Nanobody mutations against a nuclear transport factor 2 family protein

The target, a nuclear transport factor 2 family protein from Cytophagales: MSTLEEIQLVEQRLREAMLGSNIEELDALLSDELLVTGPDGKLVGKADDLAAHRTGIVRIESMVPQETIIKILPETAVVFALMAMQGFIQDQAFAGLYRYTRVWSRQTGNWQIVAAHISPAT

The starting binder, a 118-residue nanobody: EVKLVESGGGLVQPGGSLRLSCAASGFTVSNYIMGWYRQTPGKQRDLVADISFSSSTDYGDSVKGRFTISRDNTKNTVYLQMNSLKPEDTAVYYCAASVWMAREPVYWGQGTQVTVSS

Computed backbone of the complex, before any changes:
């Protein structure tokens, strides 16, 4: 399996885990050292992301890729995804376009996300 | 099954010190943004201090330099050390747990009264 195909597979696993709030899968795909800049501008870690799903604060009902660009580097991949999303944040509905940047690393032997940035897209 | 229990409140003279404790059960404090809020009659609860999973801290402007939030993961407990207390610090103090993206904390304690008076 090519590196590109591996990244496409873990990206699909991630989308399915986010849609289902699958804590076990998210725990496997996220590095313990993960840092995320969220759409609120806050810098948070893996525990914050998992807690948002575990508690039901973030519930994603629809997540449809509009654009995806994957850049392959040694032991690393950078994904740029434009996502059409719908769901709820603390029981308040949201819908919109969001730009994700994700950095995948294989240095621990499995692909894990080590960094991400999430912002609204106009 | 989730509980936050505050303790350590009381009456103290201006310039005095007090240490609040918040014992948590039903969840692990290091997985949440833990915080202290305070409320005077007729007003909304204001953030006093919070501590993230990475031990990064934030403080309300009126308490910076006087109050210190800390966490003991082995006791699943969060503390608020309050020094140089002023009458304006008189309030009910609440321990709370929040998560990323939440507009409001997801768990609240029952509160403990702090009164600063001569």

The site includes a helical stretch of the target from Lys46 to Thr55, strand residues such as Lys42, Leu43, Val44, Ile89 and Gln92, and the loop residues Pro39, Gly45, Ile57 and Gln90. Numbering runs sequentially along each chain and follows no antibody scheme. All mutations lie in the binder's variable loops, CDR1 to CDR3, and each mutant is made from and compared with the best design so far. Every structure, and every gain, loss or tie in binding, is computed rather than measured.

1. Q: Asn31 in CDR1 only grazes the target's Ala47 and Ala51. Does N31I do anything to binding at all?
A: Yes, it is predicted to weaken it greatly, and the mutant cannot be placed reliably on the target. Such light contacts do not explain the loss, though the position may prefer a polar side chain.

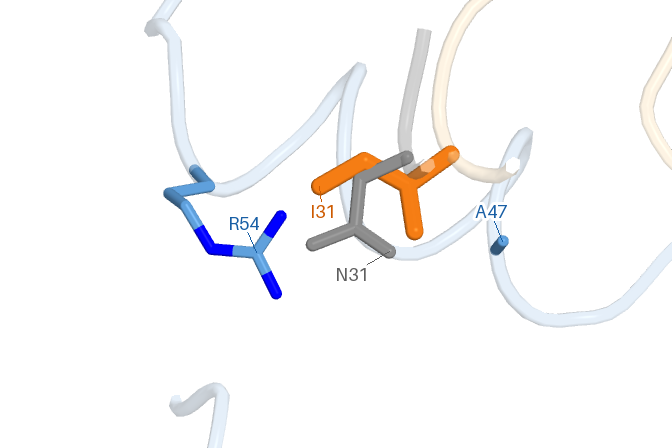
N31I near target Ala47 and Arg54, with the old side chain gray, the new one orange and the target's residues blue. Here and below, any dashes link polar atoms that lie close in one sampled model; the text goes by what most predictions agree on, which may be fewer bonds.

2. Q: Tyr32 in CDR1 rests on target Thr55, while Arg103 in CDR3 hydrogen-bonds to the target's Gln90, Gln92 and Ile89 backbone. Would you keep the Y32R+R103Y mutant or drop it?
A: Drop it; predicted binding suffers badly. No trustworthy complex emerges. Lost aromatic packing or lost hydrogen bonds could be responsible, and the pair cannot separate them.

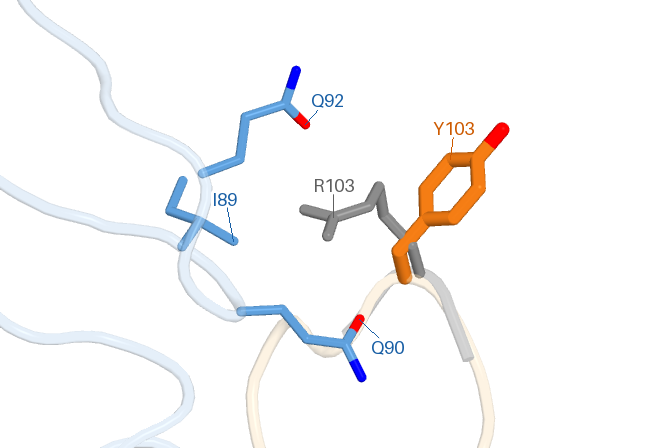
R103Y laid onto the earlier design's pose, beside target Ile89, Gln90 and Gln92.

3. Q: R103L alone replaces that arginine, which also lies against target Gln90 and Gln92. What is your best estimate: does it strengthen, weaken or preserve binding?
A: Weakens, by this estimate, and the binding geometry becomes uncertain. Leucine's side chain cannot form hydrogen bonds, which may matter in the starting design.

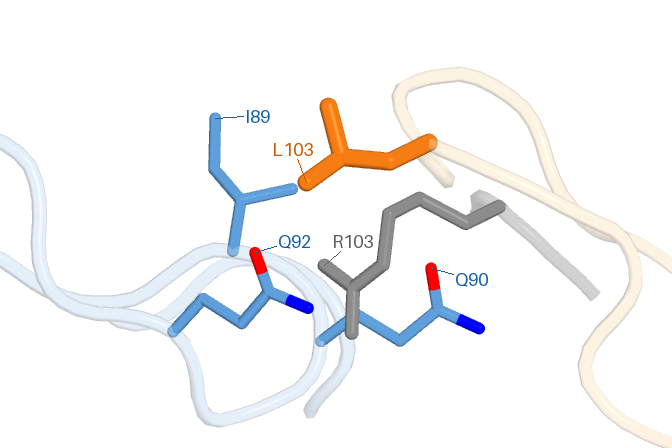
R103L beside target Ile89, Gln90 and Gln92.

4. Q: Ser30 in CDR1 has no lasting contact, while Phe53 in CDR2 covers target Val44, Gly45, Ala47 and Asp48. Does S30D+F53R do anything to binding?
A: Not really; it is predicted to be neutral and is not carried forward. Binder Asp30 finds no steady partner. Arg53 stays against target Ala47 and Asp48 and forms a salt bridge with the latter, perhaps offsetting the lost ring contacts.

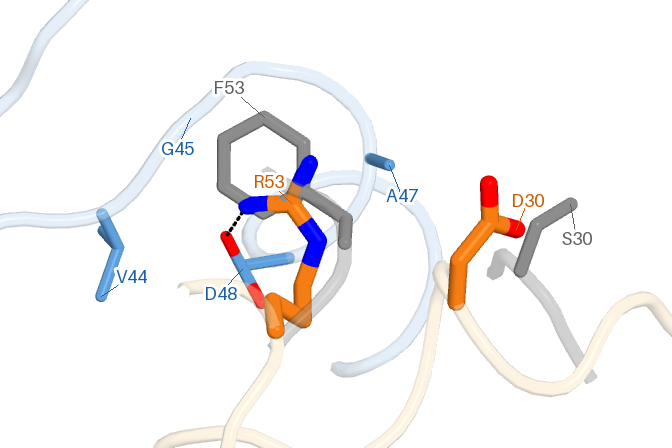
S30D+F53R with target Val44, Gly45, Ala47 and Asp48.

5. Q: Val106 in CDR3 leans on target Ile57. Would you keep the V106L mutant or drop it?
A: Drop it; modelled binding suffers, and no clear pose is found. Leucine is also hydrophobic, so its extra length or different branching may be the trouble.

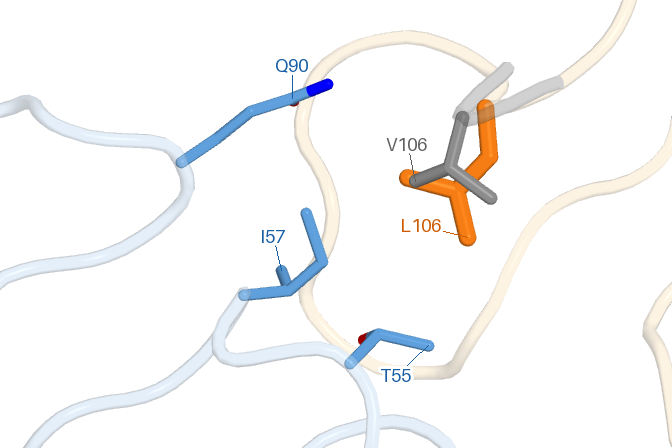
V106L near target Thr55, Ile57 and Gln90.

6. Q: Binder Phe53 sits near the start of the target helix. Trp100 in CDR3 fits against target Gly38, Val44, Asp48 and Asp49 and hydrogen-bonds to Asp40. Would you estimate that F53W+W100N strengthens, weakens or preserves binding?
A: Weakens it sharply, by this estimate, leaving no dependable picture of the complex. Losing the broad ring at position 100 is a plausible cause, but added bulk at 53 could contribute.

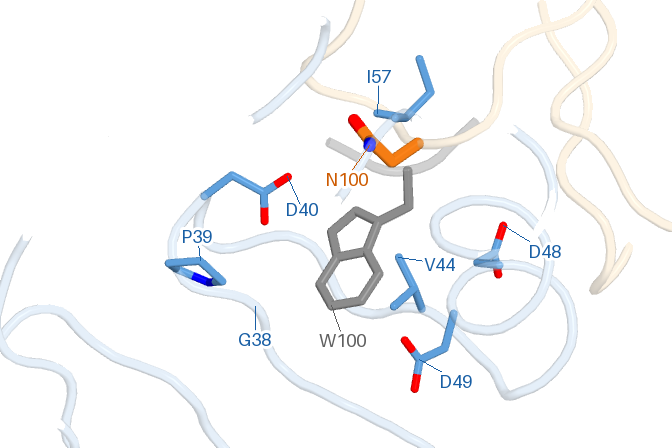
W100N laid onto the earlier design's pose, among target residues including Gly38, Asp40, Val44, Asp48 and Asp49.

7. Q: Ser56 in CDR2 makes no steady contact, and Ala102 in CDR3 touches target Ile57. Does S56I+A102I affect binding at all?
A: Yes, it is predicted to weaken it. The mutant's placement is uncertain, and this pair alone cannot show which added isoleucine is poorly tolerated.

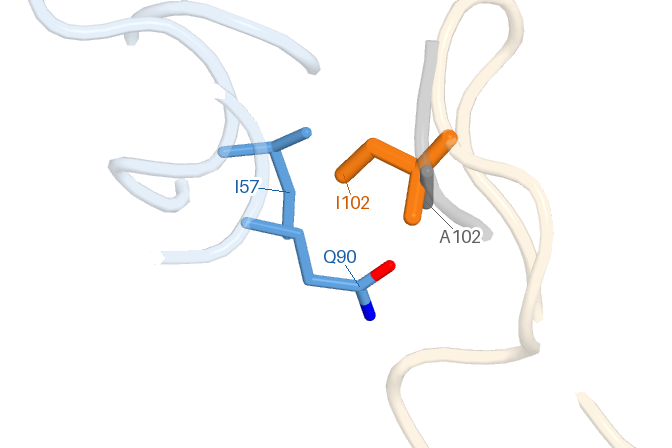
A102I laid onto the earlier design's pose, beside target Ile57 and Gln90.

8. Q: S56I alone changes that idle serine and leaves binder Ala102 in place. Would you keep this mutant or drop it?
A: Keep it; predicted binding improves greatly, and it replaces the start as the best design so far. Ile56 settles on target Leu43 and Val44, probably burying a hydrophobic patch that serine leaves unused. Binder Ile33 now meets target Lys42, and the binder's Ser52 and Phe53 backbone hydrogen-bond to target Asp48. Hydrogen bonds from Trp100 to target Asp40 and from Arg103 to the target's Gln90 backbone disappear. The comparison points to A102I as the liability in the previous mutant.

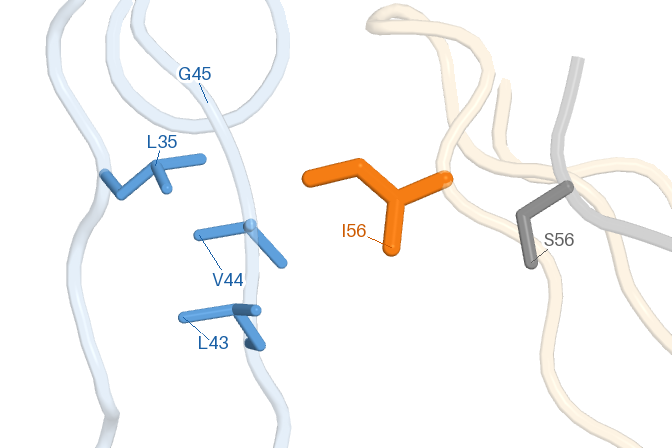
S56I with target Leu35, Leu43, Val44 and Gly45.

9. Q: Binder Phe53 now touches target Ala47, Asp48 and Ala51, while its CDR2 neighbour Ser55 has no steady partner. Does F53T+S55G strengthen, weaken or preserve binding?
A: Strengthens, by this estimate, and both mutations are carried forward. Thr53 stays against target Ala47 and Asp48, keeps the backbone hydrogen bond to Asp48 and adds one from its hydroxyl. Binder Gly55 makes no lasting contact but may let the loop turn more easily. Either mutation could supply the gain.

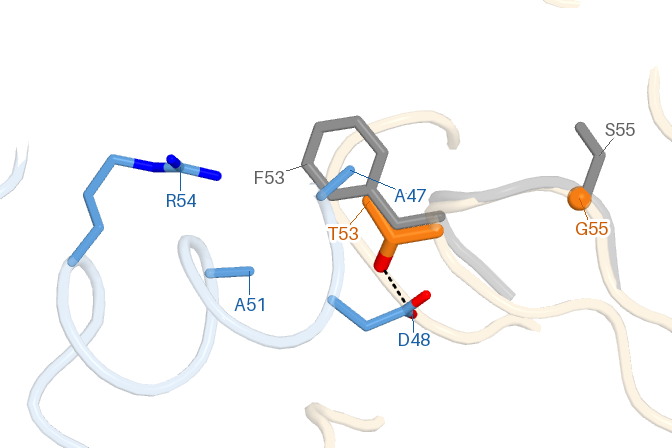
F53T+S55G with target Ala47, Asp48, Ala51 and Arg54.

10. Q: In CDR3, Val99 nestles among target Ala51, Ala52 and Ile57, and Pro105 brushes target Gln90. Does V99F+P105N do anything to binding?
A: Yes, it is computed to weaken it. Phe99 trades target Ala52 for Thr55, Asn105 has no steady contact, and binder Met101 gains target Ile89. The ring may be too large for valine's niche, or the loop may miss proline's rigidity.

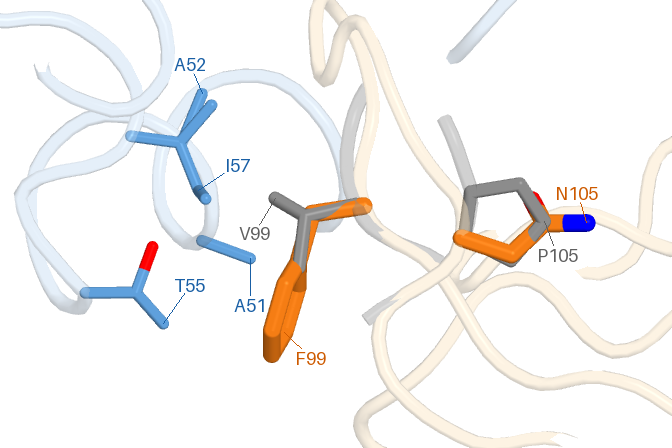
V99F+P105N with target Ala51, Ala52, Thr55 and Ile57.

11. Q: Ser54 in CDR2 hydrogen-bonds to target Asp48 and to the backbone of target Gly45 and Ala47. Would you keep S54E or drop it?
A: Drop it; expected binding suffers. Glu54 still touches target Gly45, but of those hydrogen bonds only the one to Ala47 remains. Binder Ser52 also loses its bond to target Asp48, although Thr53 gains one to that residue's backbone. A long acidic side chain probably fits poorly so near an aspartate.

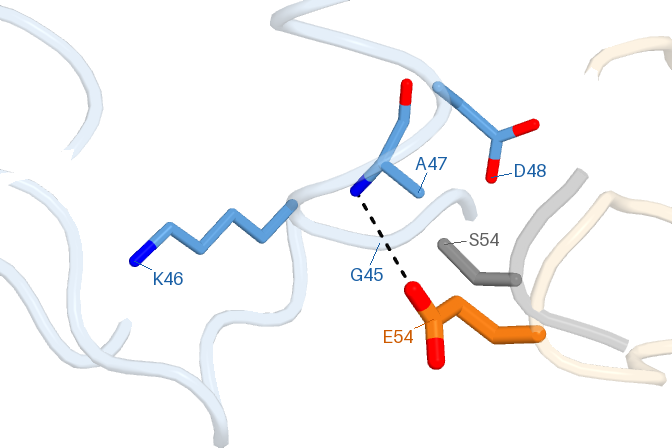
S54E beside target Gly45, Lys46, Ala47 and Asp48.

12. Q: Ile33 in CDR1 lies along target Lys42. What is your best estimate for I33H: stronger, weaker or unchanged binding?
A: Much weaker, by this estimate. His33 only skims target Asp48, and binder Ile56 loses target Leu43. Isoleucine likely suits the lysine's hydrocarbon stem, whereas a polar ring may unsettle both this contact and the neighbouring patch.

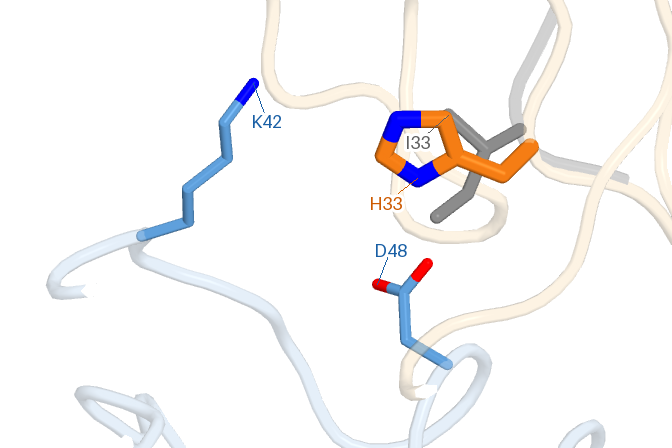
I33H with target Lys42 and Asp48.

13. Q: Binder Asn31 now lightly touches target Ala51 and Arg54, and Thr53 hydrogen-bonds to target Asp48 through both backbone and side chain. Does N31D+T53A do anything to binding?
A: Yes, it is predicted to strengthen it, making this the best design so far. Ala53 keeps the packing and the backbone bond, so threonine's hydroxyl appears dispensable, and binder Trp100 gains target Ile118. Asp31 keeps the same light contacts, though its charge may complement target Arg54. Neither mutation is tested alone.

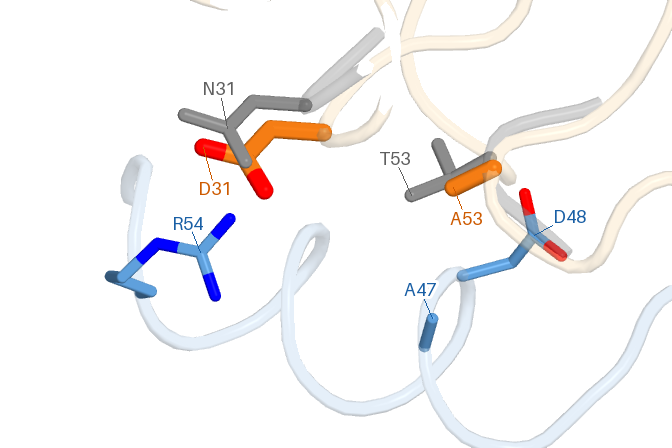
N31D+T53A with target Ala47, Asp48 and Arg54.

14. Q: Binder Arg103 now hydrogen-bonds to target Gln92 through its side chain and to target Gln90 through its backbone. Would you keep R103I or drop it?
A: Either way; predicted binding hardly shifts, and arginine stays. Ile103 keeps the backbone bond and rests on both glutamines, which may repay the lost side-chain bond. Leucine's earlier cost could reflect its different shape, or a starting design that depended more on arginine.

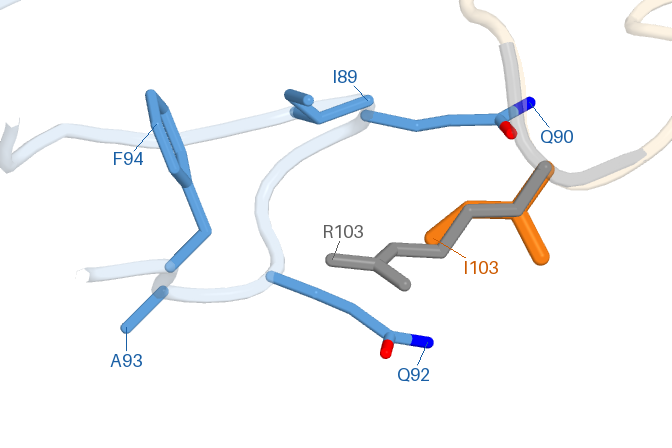
R103I with target Ile89, Gln90, Gln92, Ala93 and Phe94.

15. Q: Binder Ala102 sits against target Ile57, and Pro105 just reaches target Gln90. Would you expect A102D+P105Q to strengthen, weaken or preserve binding?
A: Weaken it greatly, by this estimate. Asp102 shifts to target Ile89, and Gln105 has no lasting contact. Despite new contacts elsewhere, binder Val99 loses target Ala51 and Ala52, and Met101 loses target Pro39. A charge among hydrophobic residues, the loss of proline, or both may displace CDR3.

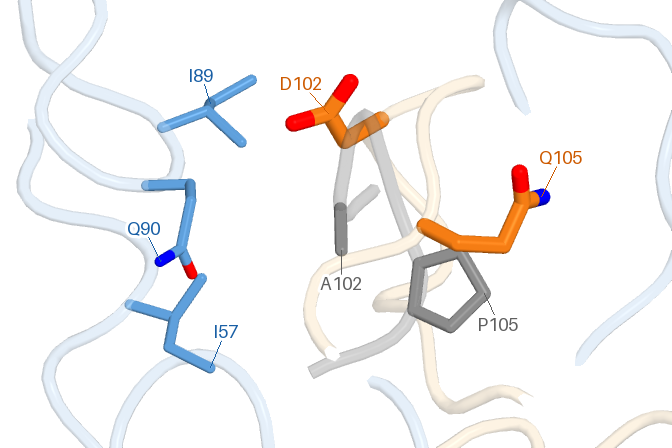
A102D+P105Q with target Ile57, Ile89 and Gln90.

16. Q: Binder Ser54 hydrogen-bonds to target Asp48 and the target backbone from Gly45 to Ala47, while Met101 in CDR3 touches target Pro39, Val58 and Ile89. Does S54N+M101Y do anything to binding?
A: Yes, it is predicted to weaken it. Asn54 keeps only its contact with target Gly45 and its backbone bond to Asp48. Tyr101 exchanges target Ile89 for Ala52, and binder Ala102 leaves target Ile57. Either the lost hydrogen bonds or the altered packing could explain the decline.

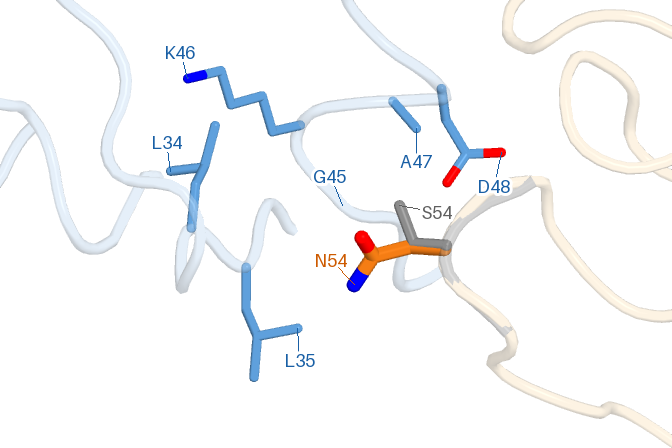
S54N with target Leu34, Leu35 and Gly45 through Asp48.

The best design overall carries N31D+F53A+S55G+S56I. It has a confidently modelled interface and is predicted to bind far better than the start.

Its sequence: EVKLVESGGGLVQPGGSLRLSCAASGFTVSDYIMGWYRQTPGKQRDLVADISASGITDYGDSVKGRFTISRDNTKNTVYLQMNSLKPEDTAVYYCAASVWMAREPVYWGQGTQVTVSS

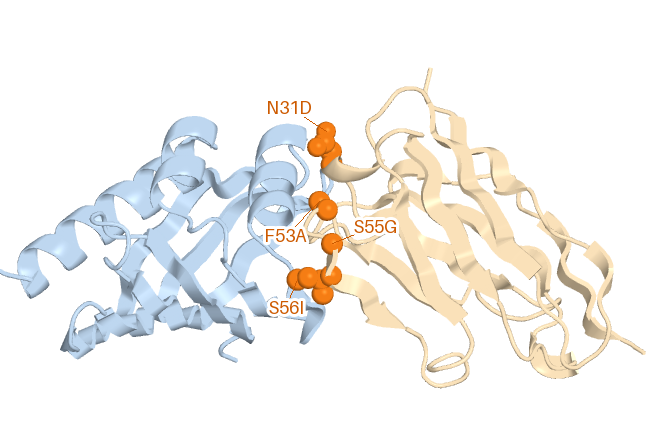
The whole final complex, with the target pale blue, the binder pale orange and the side chains that differ from the start as orange spheres.

For this target, the predictions favor hydrophobic side chains against the strand: binder Ile56 on target Leu43 and Val44, the clearest single gain, and binder Ile33 along target Lys42. At the start of the helix they favor a compact CDR2, with binder Ser52, Ser54 and the Ala53 backbone hydrogen-bonding to target Asp48. Binder Asp50 adds a salt bridge to target Lys42. Small residues at binder positions 53 and 55 and aspartate at 31 also look favorable, though only as parts of paired mutations.

In CDR3, the predictions favor keeping Val99, Trp100, Met101, a small Ala102 and Val106, with the backbone of positions 103 and 104 bonded to target Gln90. Position 103 accepts arginine or isoleucine in the best design. They advise against isoleucine at binder position 31 or 102, histidine at 33, glutamate at 54 and, at least in the starting design, leucine at 103 or 106. With less certainty, they also disfavor aromatic rings at 99 or 101, a charge at 102, and replacing Tyr32, Trp100 or Pro105.